Notebook: an antibody Fv against a glycosyltransferase subunit

The target is dolichyl-diphosphooligosaccharide--protein glycosyltransferase subunit 2 from Flavobacteriaceae, possibly one domain of it. The site poses a mixed chemical problem. A glycine-containing loop offers greasy side chains and exposed backbone, while charged residues of both signs surround it. A binder must fill the greasy parts, satisfy the backbone and match the charges. All structures and all changes in binding here are calculated; none has been measured.

Target sequence: MNLLKFKDWKKKAENLFGENIEDWKFQCPSCKGVQTLKDFKEAKIKDPETKFYFSCIGRWVENKGCKWTLGGLLQIHKTEVINKDGESIPVFEFDNSTVEK
Starting design, heavy then light chain: VH: DVQLQESGPSLVKPSQTLSLTCSVTGDSSKFDFWSWIRKFPGNRLEYMGYVEFDGDTAYNPSLKSRISITRDTSKNQYYLDLNSVTTEDTATYYCANDYNGYWGQGTLVTVSA VL: DIVLTQSPATLSVTPGNSVSLSCRASQSQDEFLHWYQQKSHESPRLLIKAASKRASGIPSRFSGSGSGTDFTLSINSVETEDFGMYFCQQNKQDLFTFGGGTKLEIK

Here is the predicted structure of the unmutated complex.
């Protein structure tokens, strides 16, 4: 289990994608689909800011992604982010396949 | 650690609603989701559905019109309602924590006239 | 519509011998297949997660292998406490499903 403080996780995302959180790319571990907060907002998904890093967009959008939700299932995820309150949040991995080009 | 205990009636009449409670003690994660699973006579397991930490649910399509899973986070309790039961709903019902893979002890519910 | 087919349905073994239990999926699950043990009058216990990772507290005689559609649970040198039911479970699709189980019994 990879445990990151929120500020270190945020810095990693900013180094990969820039400071706009809507551009941060996450990869679903099941279908390998790449998703962003912008995708969730454009799909009008309820509470998109609490979902885009941990649930696959396919739970709400047909023919895109899959039905996966991370939720810490059996602790098979790779990374958790520790917030200010000490709570550990399971997250999808970043998709860095298009970075550095 | 998390402990789970199912409670509710052991006998339900056909056409009634089966209502069960899962009581959770110990350290529960804010980001867990909680499942109901049943085991029929003959050892067949059926995943009934779950409720997430934010209240979102997912249900087995074969049960979708009859099932409701809800929660009361202030009591650390999770509830199963299964409407319009028949004798085919006779099973041992378990609640489970999906973060750790822990199951309760199970409760046998018999549906009989 | 994921179907998990476990074989054999019953496996008789003398303690000390090794066995392998099969779980086959109707579609690829990648590594998202898990194994549970349920002894008589007990709750199911997670043994193997993500095809090959032992859960906390599980003895090293239990191991899992496979990916995609063919998965195996191996028990090296079966002990008398290992007899009972074994179930595979998938969690790649939106609703989780279980295999029909393998009963491991004393020969």
């Amino acid at each position: 289990m990879n445990l990151l403080k929120f500020k270190d996780w945020k810095k990693k995302a900013e180094n990969l994608f820039g400071e706009n959180i809507e551009d941060w790319k996450f990869q679903c571990p099941s279908c390998k689909g790449v998703q962003t907060l912008k995708d969730f907002k454009e799909a009008k998904i309820k509470d998109p800011e609490t979902k885009f890093y941990f649930s696959c967009i396919g739970r709400w959008v047909e023919n895109k992604g899959c039905k996966w939700t991370l939720g810490g299932l059996l602790q098979i995820h790779k990374t958790e982010v520790i917030n200010k309150d000490g709570e550990s949040i399971p997250v999808f991995e970043f998709d860095n396949s298009t970075v550095e080009k | 650690d998390v402990q789970l205990q199912e409670s509710g009636p052991s006998l339900v009449k056909p056409s009634q609603t089966l209502s069960l409670t899962c009581s959770v003690t110990g350290d529960s994660s804010k980001f867990d989701f909680w499942s109901w699973i049943r085991k029929f006579p003959g050892n067949r397991l059926e995943y009934m559905g779950y409720v997430e930490f934010d209240g979102d649910t997912a249900y087995n399509p074969s049960l979708k019109s009859r099932i409701s899973i809800t929660r009361d986070t202030s009591k650390n309790q999770y509830y199963l309602d299964l409407n319009s039961v028949t004798t085919e709903d006779t099973a041992t019902y378990y609640c489970a924590n999906d973060y750790n893979g822990y199951w309760g002890q199970g409760t046998l519910v018999t549906v009989s006239a | 519509d994921i179907v998990l087919t476990q074989s054999p349905a019953t496996l008789s073994v003398t303690p000390g011998n090794s066995v392998s239990l099969s779980c086959r999926a109707s579609q690829s699950q990648d590594e998202f297949l898990h194994w549970y043990q349920q002894k008589s009058h007990e709750s199911p216990r997670l043994l193997i997660k993500a095809a090959s990772k032992r859960a906390s507290g599980i003895p090293s005689r239990f191991s899992g292998s496979g990916s995609g559609t063919d998965f195996t649970l191996s028990i090296n040198s079966v002990e008398t406490e290992d007899f009972g039911m074994y179930f595979c479970q998938q969690n790649k699709q939106d609703l989780f499903t279980f295999g029909g189980g393998t009963k491991l019994e004393i020969k």

The prefixes H: and L: mark the binder's heavy and light chains, numbered sequentially; residues without a prefix belong to the target. In the starting model, the heavy chain covers Thr69 to Gln75 and reaches the charged rim, while the light chain covers Pro29, Trp68 and Ile76. Each candidate is compared with the reference, the best design so far.

1. Candidate 1 carries three substitutions, H:p.Phe33Trp (CDR-H1), H:p.Glu52Leu (CDR-H2) and L:p.Phe32Arg (CDR-L1). It is a poorer predicted binder, and the reference stays. H:Phe33 lies against Gly71 and Leu73, H:Glu52 forms a salt bridge with Arg59 and a hydrogen bond to Thr69, and L:Phe32 covers Pro29, Ser30, Trp68 and Ile76. The variant's modelled pose is too uncertain to show what replaces these contacts. Losing the charge pairing and an aromatic ring may both hurt, but the effects cannot be separated.

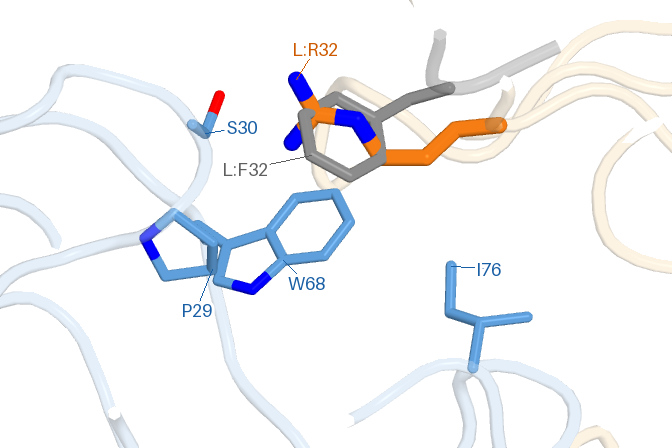
L:p.Phe32Arg near Pro29, Ser30, Trp68 and Ile76, with the old side chain gray, the new one orange and the target blue. Dashes in these pictures mark polar contacts in a single prediction; the discussion ignores those that don't recur across predictions.

2. Candidate 2 carries H:p.Tyr99Asp in CDR-H3. The substitution is predicted to weaken binding greatly, so the reference stays. H:Tyr99 rests on Gly72 and Gln75, hydrogen-bonds to Glu80, and pairs through its backbone with Leu74 and Gln75. No dependable pose emerges for the variant. A plausible reason is charge: aspartate would bring a negative group towards Glu80.

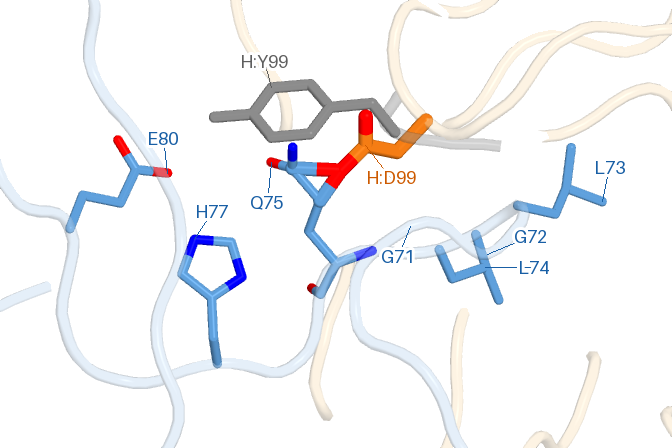
H:p.Tyr99Asp, drawn with Gly71 to Gln75, His77 and Glu80.

3. Candidate 3 carries H:p.Phe31Leu in CDR-H1. It is predicted to be very harmful, and the reference is kept. H:Phe31 covers Ser88, Ile89 and Pro90; the leucine cannot be placed with confidence. Leucine is still greasy, so the loss probably reflects the missing aromatic ring.

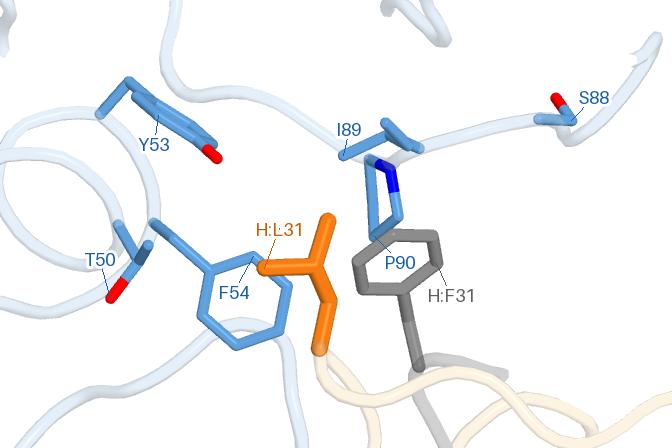
H:p.Phe31Leu, drawn with Thr50, Tyr53, Phe54, Ser88, Ile89 and Pro90.

4. Candidate 4 combines H:p.Phe33Ser (CDR-H1), H:p.Glu52Ala (CDR-H2) and H:p.Asp98Asn (CDR-H3). Predicted binding is improved, and this triple variant becomes the reference. H:Ser33 keeps Gly71 but gives up Leu73. H:Ala52 has no steady contact, so the links to Arg59 and Thr69 go. H:Asn98 swaps Leu73 for Gly72 and keeps its backbone pairing with Leu74. Nearby, H:Tyr99 loses Gly72 and its backbone bond to Leu74, and H:Asn100 loses its bond to Gln75. These contacts do not explain the gain, nor can it be assigned to one substitution.

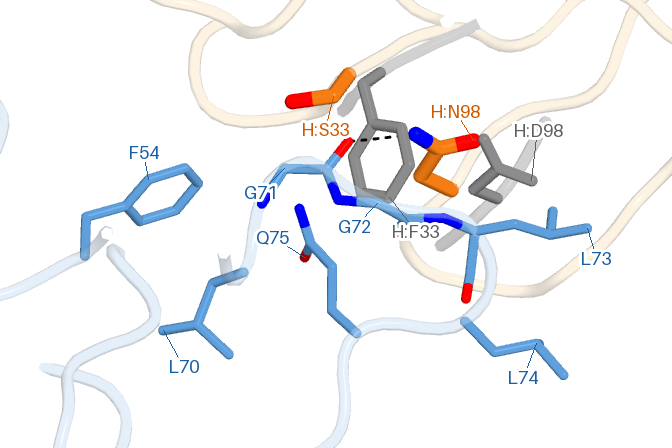
H:p.Phe33Ser and H:p.Asp98Asn, drawn with Phe54 and Leu70 to Gln75.

5. Candidate 5 carries H:p.Ser35Ile (CDR-H1), H:p.Tyr99Ser and H:p.Asn100Asp (both CDR-H3). The set is predicted to impair binding, and the reference stands. H:Ile35 gains contact with Leu73, and H:Asn98 picks up a side-chain bond to the backbone of Leu70. However, H:Tyr99, which touches Gln75, His77 and Glu80 in the reference, becomes a serine that only grazes Gln75. H:Asp100 stays at the edge of Leu74, as the asparagine did. The small serine probably cannot replace the tyrosine's reach, though the three effects remain mixed.

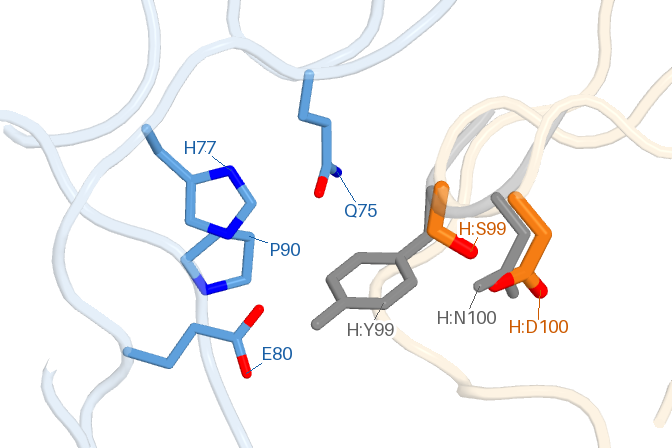
H:p.Tyr99Ser and H:p.Asn100Asp, drawn with Gln75, His77, Glu80 and Pro90.

6. Candidate 6 carries H:p.Asp54Leu (CDR-H2), L:p.Phe32Leu (CDR-L1) and L:p.Asn91Tyr (CDR-L3). Predicted binding is greatly reduced; the reference remains. H:Asp54 lies at the fringe of Lys51, L:Phe32 covers Pro29, Ser30 and Ile76, and the backbone of L:Asn91 bonds to Trp68. The variant has no trustworthy pose. Loss of the aromatic ring at L:32 may contribute, but the set does not isolate it.

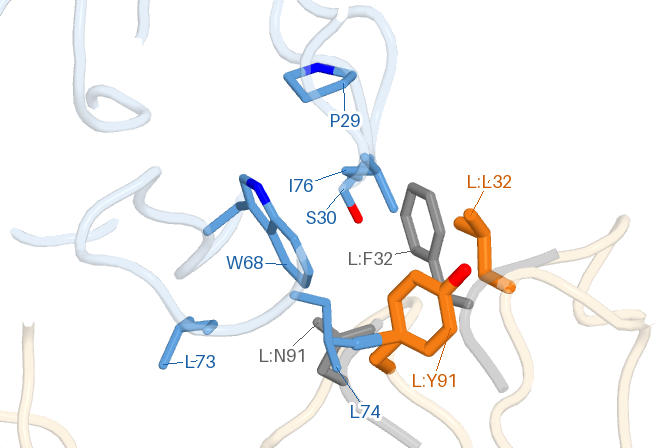
L:p.Phe32Leu and L:p.Asn91Tyr, drawn with Pro29, Ser30, Trp68, Leu73, Leu74 and Ile76.

7. Candidate 7 carries H:p.Phe31Tyr (CDR-H1), H:p.Tyr99His (CDR-H3) and L:p.His34Ile (CDR-L1). Together they are predicted to be harmless, with no gain, so the reference stays. H:Tyr31 holds Glu87 and Ile89 as the phenylalanine did, H:His99 keeps the hydrogen bond to Glu80 while losing Gln75 and His77, and L:Ile34 still meets Leu74. H:Lys30 loses its salt bridge with Glu87. The result probably reflects how much of the original chemistry survives.

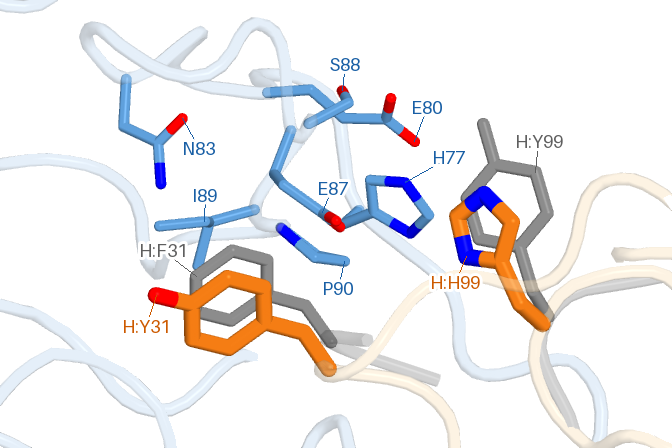
H:p.Phe31Tyr and H:p.Tyr99His, drawn with His77, Glu80, Asn83 and Glu87 to Pro90.

8. Candidate 8 carries H:p.Tyr99Asp, now in the improved background. It is again a poorer predicted binder, and the reference stays. The tyrosine's contacts with Gln75, His77 and Glu80 shrink to a marginal touch on Gln75. As before, a negative side chain seems ill suited to a place beside Glu80.

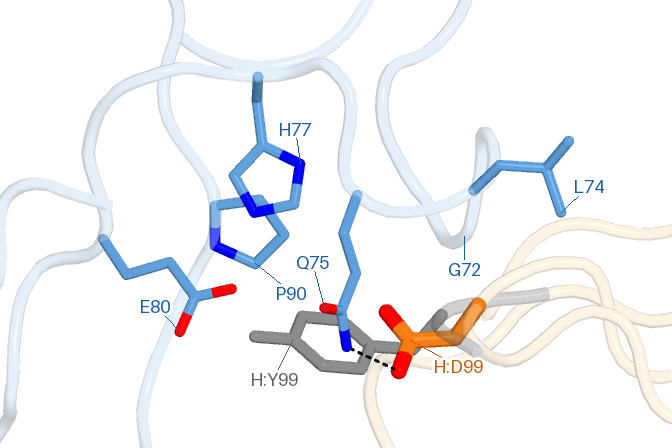
H:p.Tyr99Asp in the later background, drawn with Gly72, Leu74, Gln75, His77, Glu80 and Pro90.

9. Candidate 9 carries H:p.Ser33Trp in CDR-H1. Predicted binding is unchanged, and the reference is retained. The serine meets only Gly71, whereas the tryptophan spreads over Thr69, Gly71, Gly72 and Leu73. H:Tyr99 loses His77 in exchange. Extra aromatic surface evidently brings no predicted benefit here, and the contacts do not fully say why.

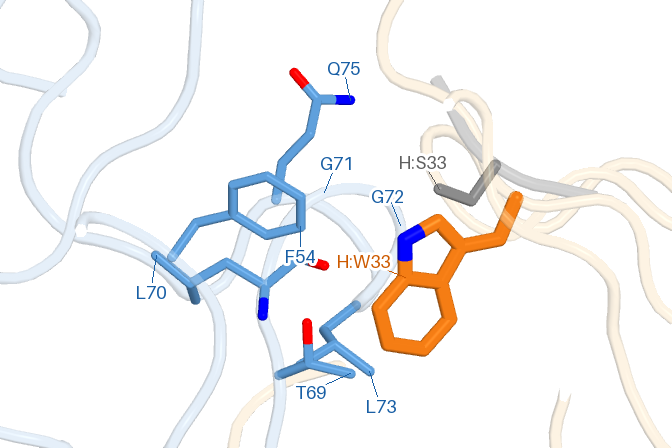
H:p.Ser33Trp, drawn with Phe54, Thr69 to Leu73 and Gln75.

10. Candidate 10 carries L:p.Phe96Glu in CDR-L3. This single substitution is predicted to strengthen binding and is carried forward as the new reference. L:Phe96 only skims Gly72, while the L:Glu96 side chain hydrogen-bonds to the backbone of Leu73. A polar group that satisfies exposed backbone probably serves better than an underused ring.

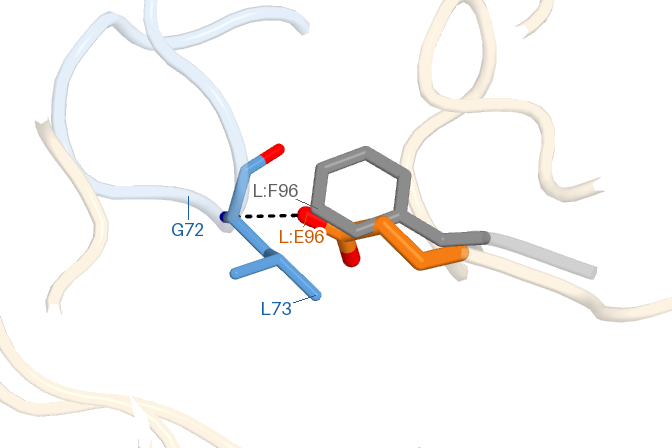
L:p.Phe96Glu, drawn with Gly72 and Leu73.

11. Candidate 11 carries H:p.Phe31Lys in CDR-H1. It is predicted to be harmful, and the reference stays. The phenylalanine covers Glu87 and Ile89; the lysine makes no steady contact. Neighbouring H:Lys30 switches its salt bridge from Glu87 to Glu80. Positive charge near an acidic patch apparently does not make up for the lost aromatic ring.

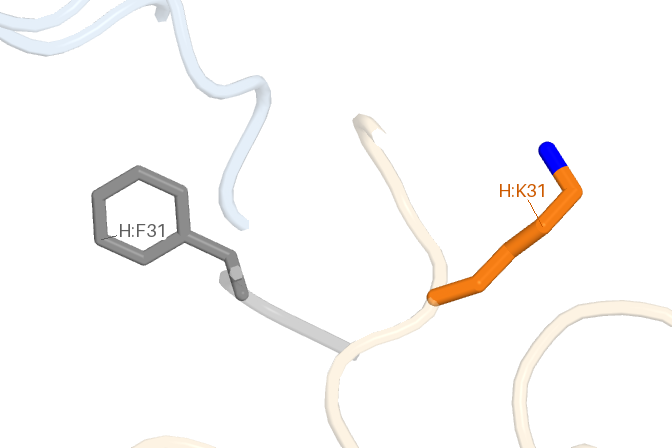
H:p.Phe31Lys, with the old binder laid onto the new pose and no target residue close enough to be drawn.

12. Candidate 12 carries H:p.Phe31Leu (CDR-H1), H:p.Tyr50Met (CDR-H2) and L:p.Phe32Leu (CDR-L1). The trio is predicted to weaken binding severely, leaving the reference in place. H:Leu31 keeps Glu87 and gains a backbone bond with Ser88, but loses Ile89. H:Tyr50 bonds to Arg59 and covers Thr69, Gly71 and Gly72; the methionine keeps only Gly71. L:Leu32 touches Trp68 and Ile76 but leaves Pro29 and Ser30. Removing three aromatic rings at once is a likely cause, without showing which matters most.

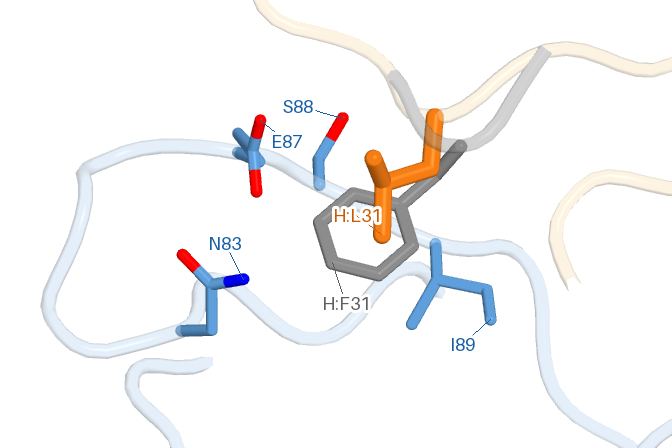
H:p.Phe31Leu, drawn with Asn83, Glu87, Ser88 and Ile89.

13. Candidate 13 carries H:p.Asp56Asn (CDR-H2) and H:p.Asn98His (CDR-H3). It is a far poorer predicted binder, and the reference holds. H:Asp56 forms a salt bridge with Arg59, and the H:Asn98 side chain bonds to the backbone of Gly71 and Gly72. The variant's pose is unreliable. Asparagine cannot supply the negative charge that Arg59 pairs with, but the histidine may be equally to blame.

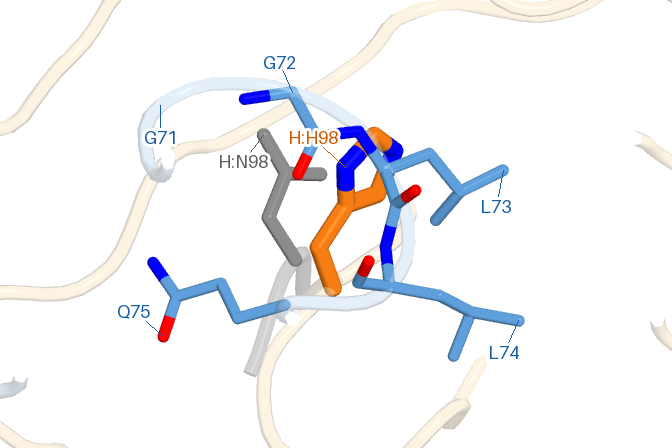
H:p.Asn98His, laid onto the earlier design's pose, drawn with Gly71 to Gln75.

14. Candidate 14 carries H:p.Tyr50Thr in CDR-H2. Predicted binding is greatly reduced, and the reference is unchanged. The tyrosine's bond to Arg59 and its cover over Thr69, Gly71 and Gly72 give way to a faint touch on Gly71. New light-chain contacts with Leu74, Gln75 and Ile76 do not compensate. Threonine is probably too small to fill the space.

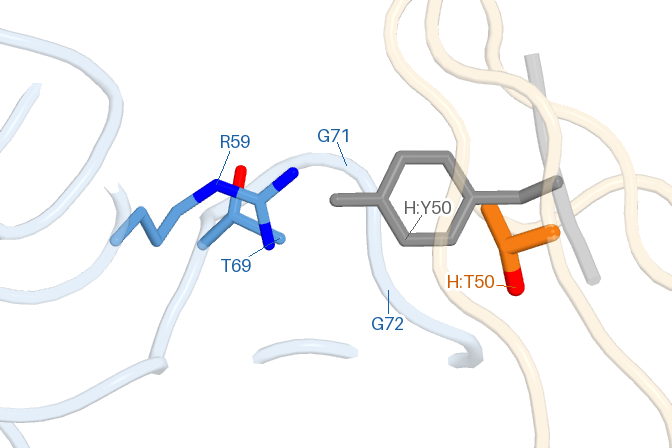
H:p.Tyr50Thr, drawn with Arg59, Thr69, Gly71 and Gly72.

15. Candidate 15 carries H:p.Ala58Asp in CDR-H2. It is predicted to make no real difference, so the reference stays. The alanine sits at the margin of Arg59, and the aspartate forms a salt bridge with it. Since H:Asp56 already pairs with Arg59 in the reference, a second acid may be redundant.

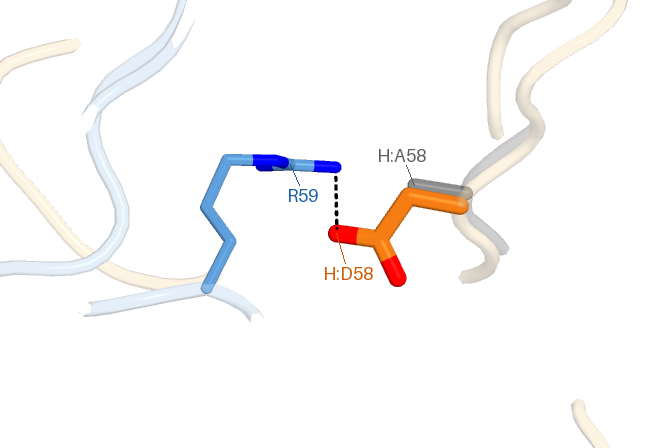
H:p.Ala58Asp, drawn with Arg59.

16. Candidate 16 carries H:p.Gly101Thr in CDR-H3. The change is predicted to be severely harmful, and the reference is kept. The glycine lies just within reach of Leu73 and Leu74; the threonine presses on Leu74, and L:Lys49 loses its side-chain bond to the backbone of Gln75. Added bulk probably crowds this spot.

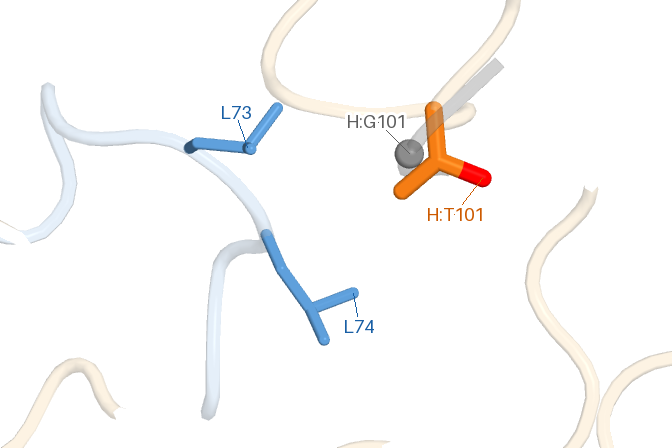
H:p.Gly101Thr, drawn with Leu73 and Leu74.

17. Candidate 17 carries H:p.Phe31Tyr (CDR-H1) and H:p.Tyr50Leu (CDR-H2). The pair is predicted to improve binding and becomes the reference. H:Tyr31 keeps Glu87 and Ile89 and adds a hydrogen bond to Asn83. H:Leu50 retains only Gly71, losing the bond to Arg59, though the backbone of H:Thr57 now bonds to Arg59. The tyrosine's added polar group is a plausible help, but the pair does not separate the two effects.

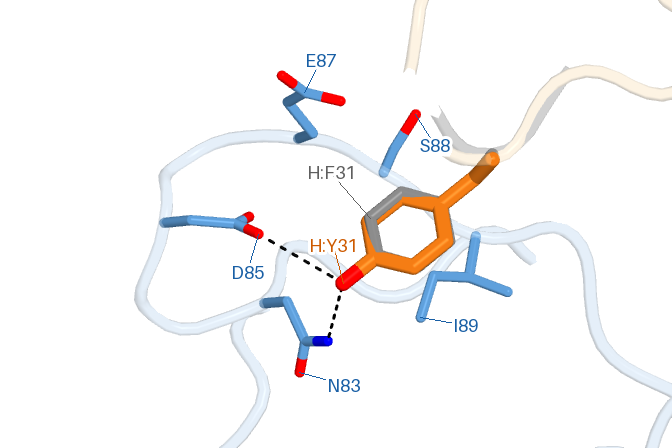
H:p.Phe31Tyr, drawn with Asn83, Asp85, Glu87, Ser88 and Ile89.

18. Candidate 18 carries L:p.Phe32Ile in CDR-L1. It is predicted to impair binding badly, and the reference stays. The phenylalanine covers Pro29, Trp68 and Ile76; the isoleucine just brushes Pro29 and Ile76. The whole pose shifts, and H:Tyr31 loses Asn83. A greasy side chain without a ring seems insufficient here.

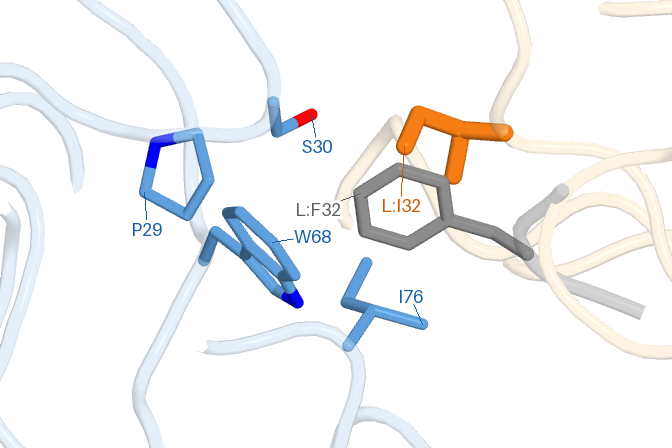
L:p.Phe32Ile, drawn with Pro29, Ser30, Trp68 and Ile76.

The best design overall is candidate 17, predicted to bind far more strongly than the starting design. It carries H:p.Phe31Tyr, H:p.Phe33Ser, H:p.Tyr50Leu, H:p.Glu52Ala, H:p.Asp98Asn and L:p.Phe96Glu.

Final design, heavy then light chain: VH: DVQLQESGPSLVKPSQTLSLTCSVTGDSSKYDSWSWIRKFPGNRLEYMGLVAFDGDTAYNPSLKSRISITRDTSKNQYYLDLNSVTTEDTATYYCANNYNGYWGQGTLVTVSA VL: DIVLTQSPATLSVTPGNSVSLSCRASQSQDEFLHWYQQKSHESPRLLIKAASKRASGIPSRFSGSGSGTDFTLSINSVETEDFGMYFCQQNKQDLETFGGGTKLEIK

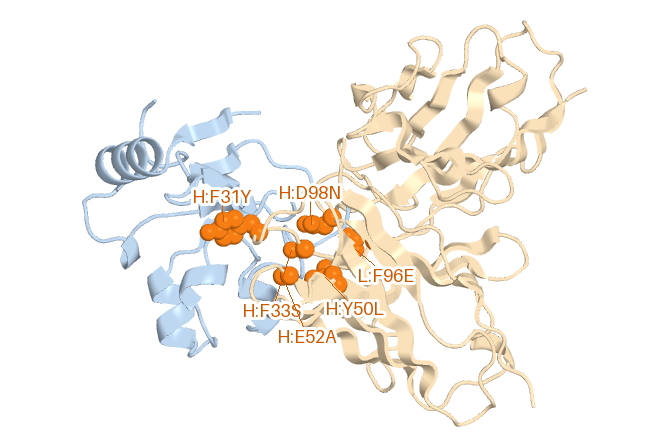
The whole final complex, with the target pale blue, the binder pale orange and the side chains that differ from the start shown as orange spheres.

What this target wants from a binder, as far as the predictions go, is aromatic cover at two edges and polar contact with the loop between them. At H:31 they favor an aromatic residue against Glu87 and Ile89; tyrosine can also reach Asn83, while leucine and lysine fare badly. At L:32 they favor phenylalanine over Pro29, Trp68 and Ile76. Isoleucine fails there alone, and arginine and leucine appear only in losing sets.

At H:99, the predictions favor a side chain that can reach Glu80 and hydrogen-bond to it. Tyrosine does this, histidine is tolerated within a mixed set, and aspartate is best avoided. Around the glycine loop, L:Glu96 is the clearest single gain, through the backbone of Leu73. H:Asn98 also suits the loop's backbone, though it arrived with other changes. H:101 should stay glycine.

H:50 needs more than threonine; leucine works alongside H:Tyr31, but its own share is unknown. H:33 accepts serine or tryptophan about equally in the one direct comparison. Near Lys51 and Arg59, acids at H:54 and H:56 make sensible charge pairs, although their replacements were tried only in combination. An extra acid at H:58 adds no predicted benefit: a new contact is not, by itself, a better binder.